Biochemist: What are the two sequences?

Structural biologist: The target is an FBP domain-containing protein from Aestuariimicrobium, possibly just one domain of it: MKKLTADEIRASFVNCSKGVAQRLSLPDLDAQPWDDLDLLGWVDPSGSGTSYLVTEHPVHGSEDDSEPIGFVLRASKGSGVKRQSMCSLCLTVHSSSDVALMTAARPGAAGRAGNSRGNYLCADLGCSLYVRGLRQPARVQPHETITREVKVMRLRSNLTEFVERLAQE

The starting design is a 63-residue minibinder: DNEEIIERIETARIKLAKKISKGDNDIQEDYIELAKNYKKFIKTGDAKKVLKYLKYVEKILLN

In silico complex, binder last:
Amino acid sequence: MKKLTADEIRASFVNCSKGVAQRLSLPDLDAQPWDDLDLLGWVDPSGSGTSYLVTEHPVHGSEDDSEPIGFVLRASKGSGVKRQSMCSLCLTVHSSSDVALMTAARPGAAGRAGNSRGNYLCADLGCSLYVRGLRQPARVQPHETITREVKVMRLRSNLTEFVERLAQE
Amino acid sequence: DNEEIIERIETARIKLAKKISKGDNDIQEDYIELAKNYKKFIKTGDAKKVLKYLKYVEKILLN
């Protein structure tokens, strides 16, 4: 994805107040491997269980335009009834500690009423790096005959669908 | 033949992956087990185990 500025990232958030977007901690933007990212994800350093996801999303009704869209996520390990080991976006298999249930409050009135949507994701939001072999998961991965390029396209497709679900009011 | 079996496996994996991405997380182990049996099939050339498991997965996907 293209390198985003701090201002672009803060303006992109759709499920939090403008004040929250202005105060949230950013990662070191100059240290990010932007050419290898499909999403920018980071964990809030406070340890509150808050994470952030920013990606470029197609503009509806436009042929080639995209704009950044950002979500505040709550990370949990799940209830403990059933442990999940697989990221829903990149399909990387992890130990259960490296997968988190990531939920986002819905934008607008539904989010103010406590409605949220989510799925199980890589706890570090490192999906782009795992599919490219730039970060190694702790577990042996399932055998797949598809190329690295196809894995990246699958991640992008799943990410677009996920973002569409989260952005619905 | 082996190419037909591979095509069925890939179709099943694509469908399982889509269900997982949409929040059907109860089938994660079915995805992992299909991939394990597929790897064994490629290494040994013996399709018996993968076909048995593939039929099970194909039944799940009909719902």

Biochemist: And the site?

Structural biologist: Two binder helices lie across target strands carrying Gln84, Met86, Leu91, Val93 and Asn119, the loop from Pro142 to Ile146, and a helix bearing Arg154, Asn158 and Glu161. Residues numbered above 63 are always the target's, and the lower numbers here are the binder's. All structures and binding effects come from a model's predictions, with nothing measured.

Biochemist: What does asparagine in place of Ile20 do?

Structural biologist: That mutant is expected to be a far weaker binder. Ile20 rests against the target's Met86 and Ser88, whereas with asparagine the model cannot place the binder reliably. A polar amide probably suits that greasy methionine poorly.

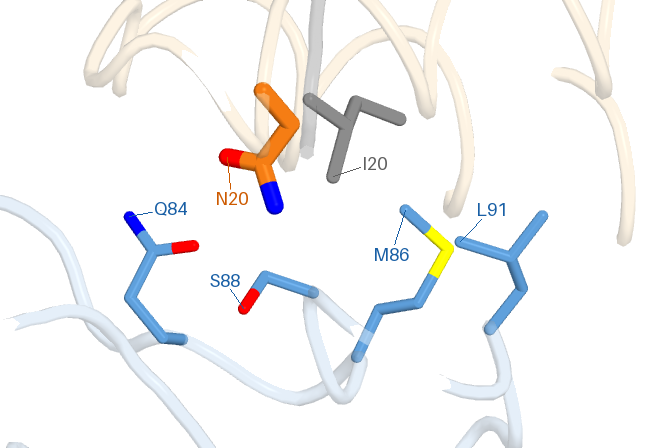
Asparagine in place of Ile20 near Met86, Ser88 and Leu91, with the old side chain gray, the new one orange and target residues blue. The close-ups each come from a single predicted structure, whose polar contacts are dashed; the text counts only contacts that most of the models share.

Biochemist: And arginine in place of Lys22?

Structural biologist: It is predicted to bind better, and becomes the incumbent, the design that later mutants build on and are compared with. Lys22 only grazes the target's Glu161, while arginine forms a salt bridge with it, plausibly helped by its longer reach. The binder's Lys18 also gains a hydrogen bond to Asn158.

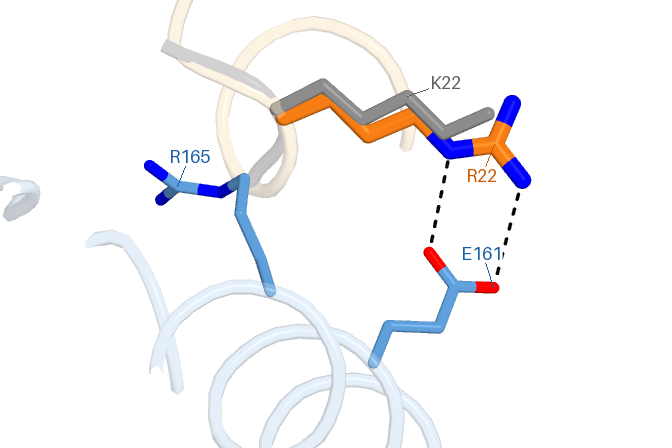
Arginine in place of Lys22, with target Glu161 and Arg165.

Biochemist: What about glutamate in place of Ala17, glycine in place of Ser21 and glutamate in place of Gln28?

Structural biologist: Together they are expected to reduce affinity sharply, and no dependable pose emerges. Ala17 sits near Leu91, Ser21 lies against Asn158, and Gln28 hydrogen-bonds to Gln84 and the backbone of Ser85 and Met86. Glutamate lacks glutamine's hydrogen-bond donor and glycine can loosen a helix, but the causes cannot be separated.

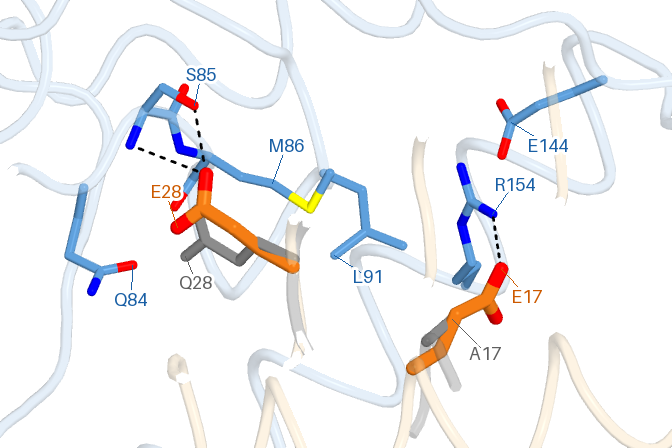
Glutamate in place of both Gln28 and Ala17, with target Gln84, Ser85, Met86, Leu91 and Arg154.

Biochemist: Histidine in place of Arg22, glutamine in place of Asp26 and arginine in place of Glu29?

Structural biologist: By the model, this mutant is much less likely to bind, and its placement is uncertain. Histidine, short and mostly neutral, is a poor substitute in the Glu161 salt bridge. Asp26 and Glu29 hardly reach the target, though altering their charges may matter too.

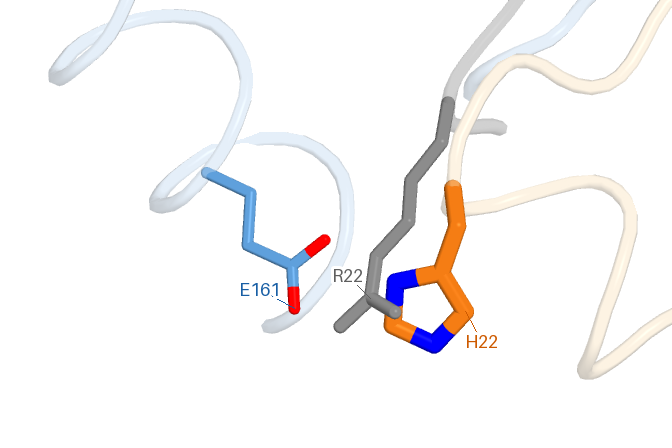
Histidine in place of Arg22, with target Glu161.

Biochemist: How does leucine in place of Tyr31 fare?

Structural biologist: It is predicted to bind far worse, with no trustworthy pose. The tyrosine ring nestles among the target's Met86, Leu91 and Pro142, and its hydroxyl hydrogen-bonds to Glu144 and Arg154. Leucine offers neither ring nor hydroxyl, so either loss could be responsible.

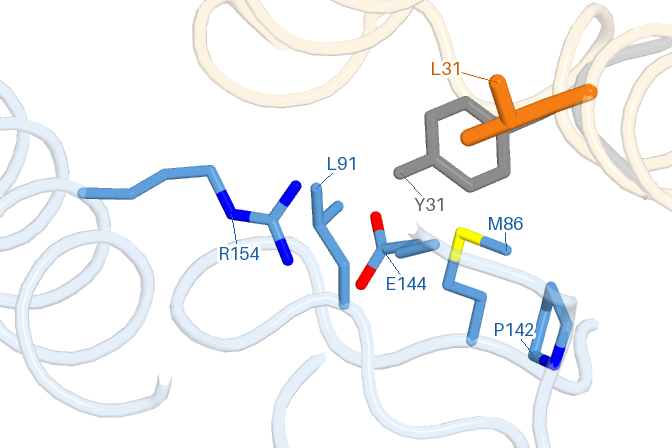
Leucine in place of Tyr31, laid onto the earlier design's pose, with target Met86, Leu91, Pro142, Glu144 and Arg154.

Biochemist: Lysine in place of Arg22, with leucine in place of Ile42?

Structural biologist: Expect a weaker binder. Leucine touches the target's His143 as isoleucine does, but the salt bridge from position 22 disappears, along with Lys18's hydrogen bond to Asn158. That reverses the earlier gains, making lysine the likelier cause.

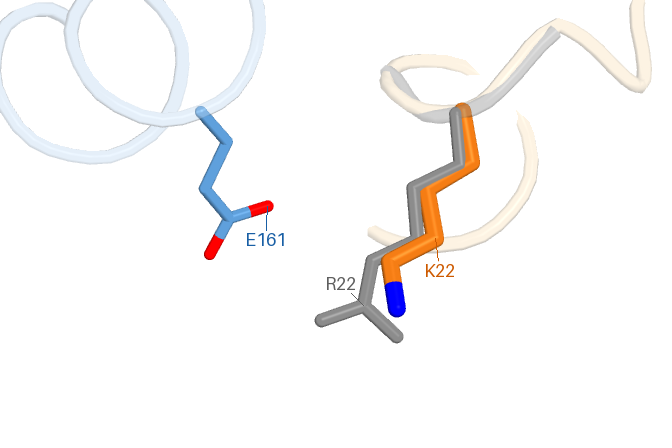
Lysine in place of Arg22, with target Glu161.

Biochemist: Take arginine in place of Lys18, tryptophan in place of Tyr31 and tyrosine in place of Ala35.

Structural biologist: These are expected to reduce affinity greatly, leaving the binder without a clear position. Lys18 engages Asn158 and Glu161, while Tyr31 and Ala35 both meet Pro142. Enlarging both of those neighbors may crowd the target loop, though no mutation is isolated.

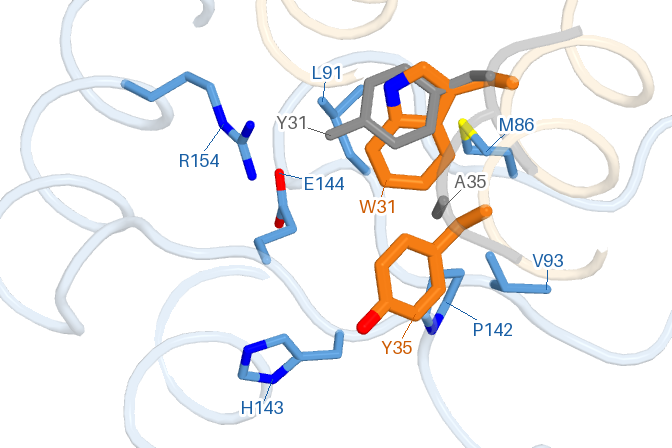
Tryptophan in place of Tyr31 and tyrosine in place of Ala35, with target Met86, Leu91, Pro142 and His143.

Biochemist: Valine in place of Ile20, glycine in place of Arg22 and glutamate in place of Gln28?

Structural biologist: The model makes binding much less likely and settles on no firm arrangement. Valine has less bulk to offer Met86, glycine cannot bridge to Glu161, and glutamate changes the hydrogen bonding available to the target strand. Any could contribute.

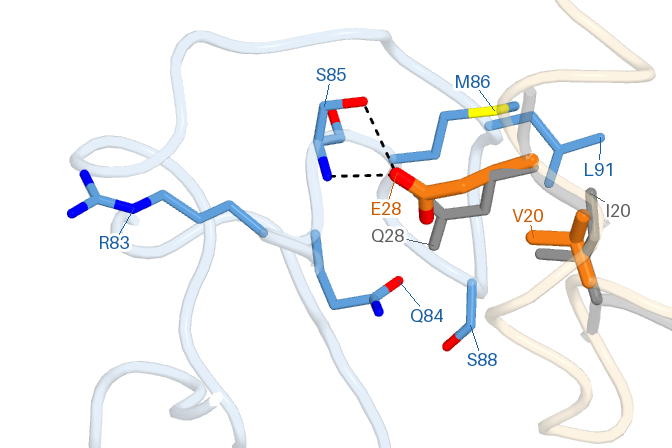
Glutamate in place of Gln28 and valine in place of Ile20, with target Gln84, Ser85, Met86 and Leu91.

Biochemist: Leucine in place of Ile20, plus asparagine in place of Arg22?

Structural biologist: A much weaker binder is expected, again without a reliable pose. Asparagine has no charge to pair with Glu161. Leucine stays hydrophobic but branches differently, so the fit against Met86 may suffer as well.

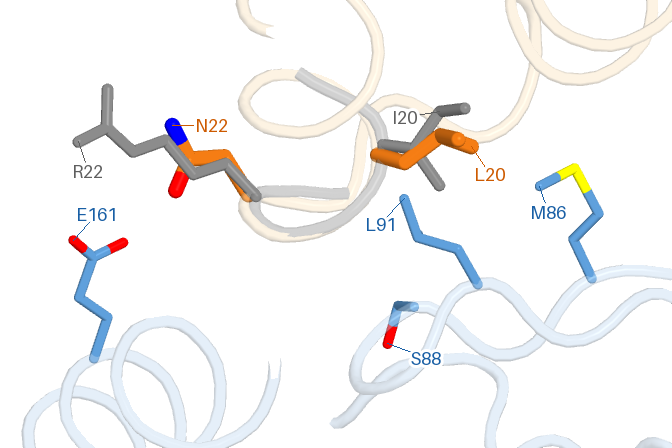
Leucine in place of Ile20 and asparagine in place of Arg22, with target Met86, Leu91 and Glu161.

Biochemist: What of phenylalanine in place of both Tyr31 and Ile32?

Structural biologist: The pair is predicted to bind worse. Phe31 still meets Met86 and Pro142, but loses Leu91 and the hydroxyl's hydrogen bonds. Position 32 trades Met86 and Val93 for Gln84 and Pro142, and the binder's Gln28 rearranges its hydrogen bonds. The extra bulk may disturb the local fit.

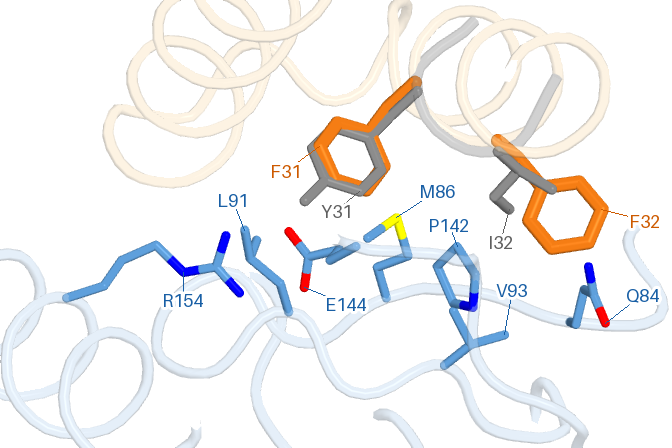
Phenylalanine in place of Tyr31 and Ile32, with target Gln84, Met86, Leu91, Val93 and Pro142.

Biochemist: Aspartate in place of Gly23, methionine in place of Gln28 and lysine in place of Ile32?

Structural biologist: This combination is far less likely to bind, by the model, and its docking is unresolved. Methionine cannot reproduce Gln28's hydrogen bonds, and lysine brings charge where Ile32 covers Met86 and Val93. Gly23 scarcely meets the target, but its loop may need glycine's flexibility.

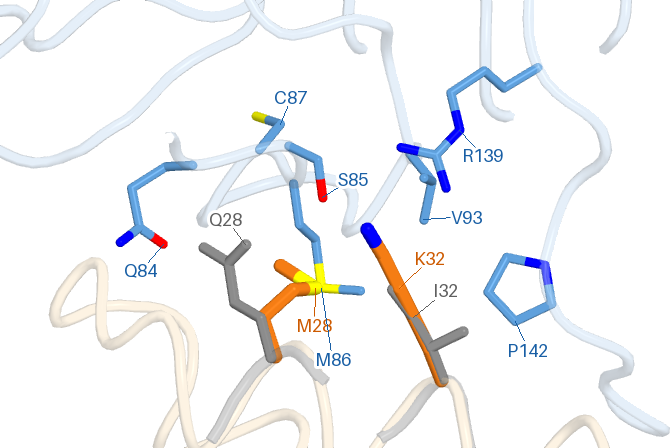
Methionine in place of Gln28 and lysine in place of Ile32, laid onto the earlier design's pose, with target Gln84, Ser85, Met86 and Val93.

Biochemist: Phenylalanine in place of Tyr31, with leucine in place of Asn37?

Structural biologist: That is expected to enhance affinity, and it becomes the incumbent. Phe31 keeps Met86, Leu91 and Pro142, and the binder's Ser21 gains a hydrogen bond to Asn158. Position 37 makes no consistent target contact with either residue, so the contacts explain the gain only partly. The hydroxyl looks dispensable, suggesting that leucine at 31 lacks the necessary ring and that Phe32 hampers the earlier pair.

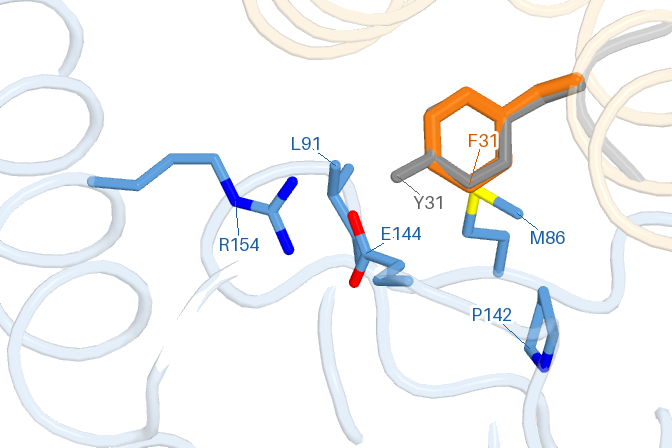
Phenylalanine in place of Tyr31, with target Met86, Leu91, Pro142, Glu144 and Arg154.

Biochemist: Threonine in place of Ala17, methionine in place of Ala35 and arginine in place of Ile42?

Structural biologist: The mutant is expected to be a stronger binder, so all three carry forward. Thr17 presses against Leu91 and Arg42 against Thr145, which their predecessors only brush. Met35 holds on to Pro142, though not His143, and Phe31 now meets Glu144. Fuller packing is a plausible reason, with no single mutation taking the credit.

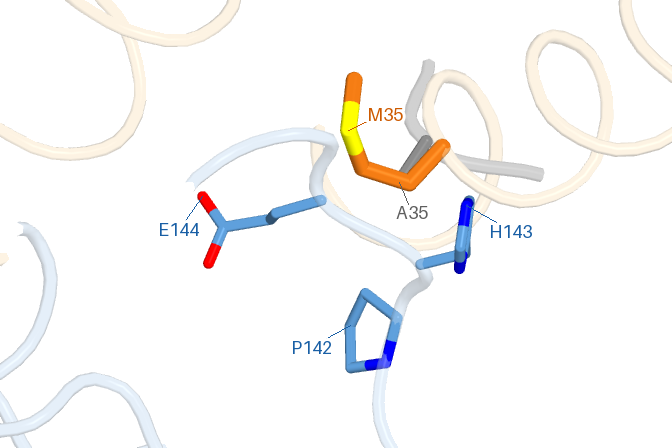
Methionine in place of Ala35, with target Pro142, His143 and Glu144.

Biochemist: Leucine in place of Gln28 and glutamine in place of Arg42?

Structural biologist: They are predicted to bind much worse. Leu28 lies against Gln84, Ser85 and Met86 but cannot hydrogen-bond to them, and Gln42 swaps Thr145 for a hydrogen bond to His143. The binder's Ser21 also loses Asn158, and Asn25 its hydrogen bond to Asn119. Packing alone probably cannot replace glutamine's grip on the strand.

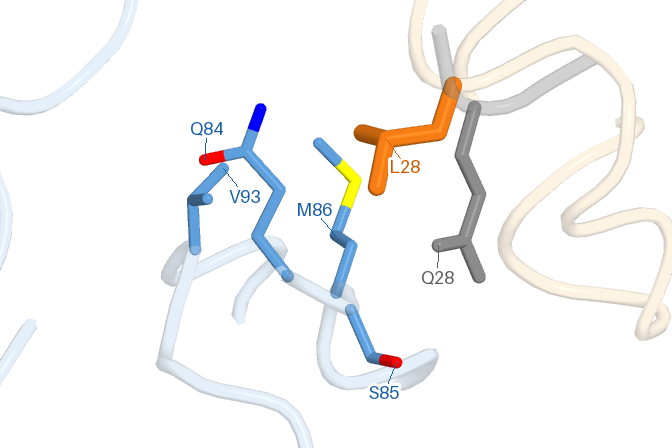
Leucine in place of Gln28, with target Gln84, Ser85, Met86 and Val93.

Biochemist: And histidine in place of Asn25?

Structural biologist: Predicted affinity is about unchanged, so the incumbent stays. Histidine preserves the hydrogen bond to Asn119 and the contact with Tyr120, and adds Gln84. Met35 picks up Glu144 while Ser21 loses its hydrogen bond to Asn158, so gains and losses may cancel.

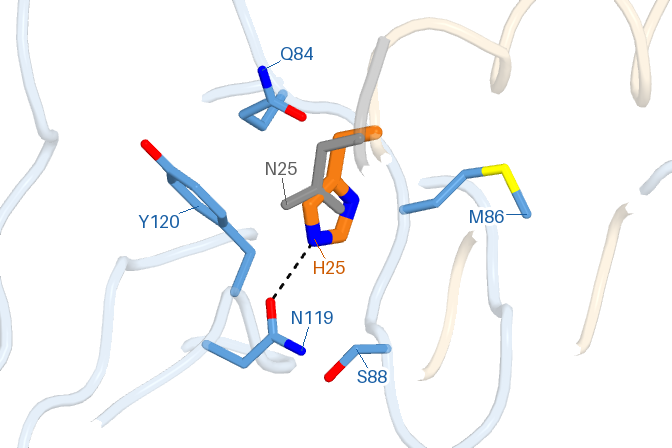
Histidine in place of Asn25, with target Gln84, Asn119 and Tyr120.

Biochemist: Histidine in place of Asn25, glutamate in place of Asp26 and glutamine in place of Tyr38?

Structural biologist: This mutant is more likely to bind, by the model, and takes over as incumbent. Gln38 exchanges tyrosine's contact with Thr145 for a hydrogen bond to the His143 backbone, and Met35 gains Glu144. However, His25 keeps only Tyr120, Glu26 gives up aspartate's salt bridge to Lys82, and Gln28 loses hydrogen bonds to Gln84 and the Ser85 backbone. Histidine alone makes little difference, so Gln38 may help, but the contacts leave the gain partly unexplained.

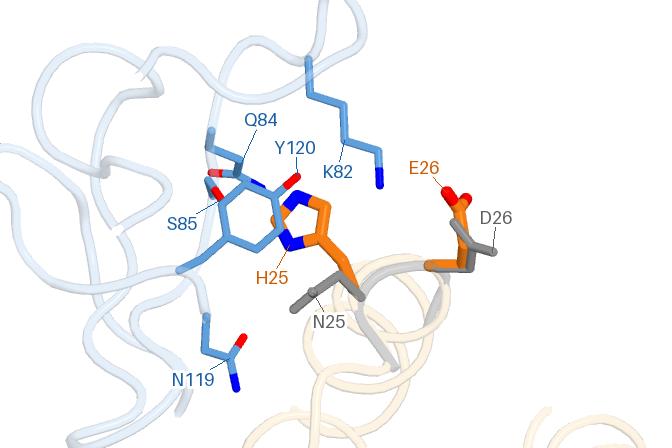
Histidine in place of Asn25 and glutamate in place of Asp26, with target Lys82, Gln84, Asn119 and Tyr120.

Biochemist: Which design is best overall?

Structural biologist: That last mutant, which has a confidently modelled interface and is predicted to bind far better than the start: DNEEIIERIETARIKLTKKISRGDHEIQEDFIELMKLQKKFRKTGDAKKVLKYLKYVEKILLN

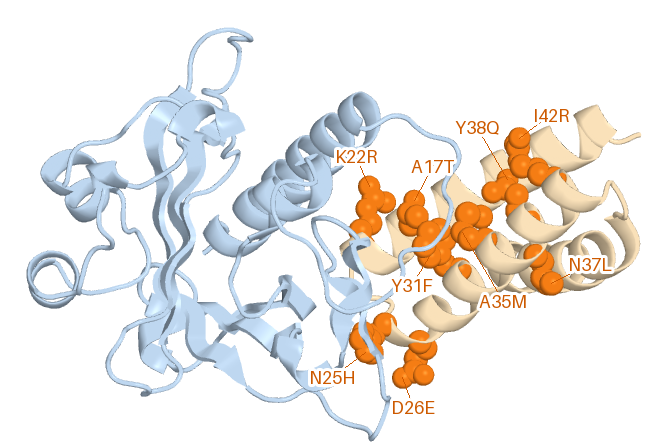
The whole final complex, with the target pale blue, the binder pale orange and side chains that differ from the start as orange spheres.

Biochemist: So what does this target want from a binder?

Structural biologist: The predictions favor hydrophobic cover for the target's Met86, Leu91, Val93 and Pro142, supplied by Ile20, Ile32 and a phenylalanine-sized ring at 31. They favor Gln28 hydrogen-bonding to the Met86 backbone, and Arg22 pairing with Glu161 alongside Lys18. Around that center, Arg13 pairs with Glu144 and Ser21 meets Asn119 and Asn158. Thr17, Met35, Gln38 and Arg42 fit well, though each arrives with other mutations, and position 25 accepts asparagine or histidine.

The clearest things to avoid are asparagine at 20 and leucine at 31. On evidence from combined mutations, the predictions also disfavor replacing Gln28, losing the positive charge at 22, putting charge or a ring at 32, and crowding 31 and 35 with large aromatics.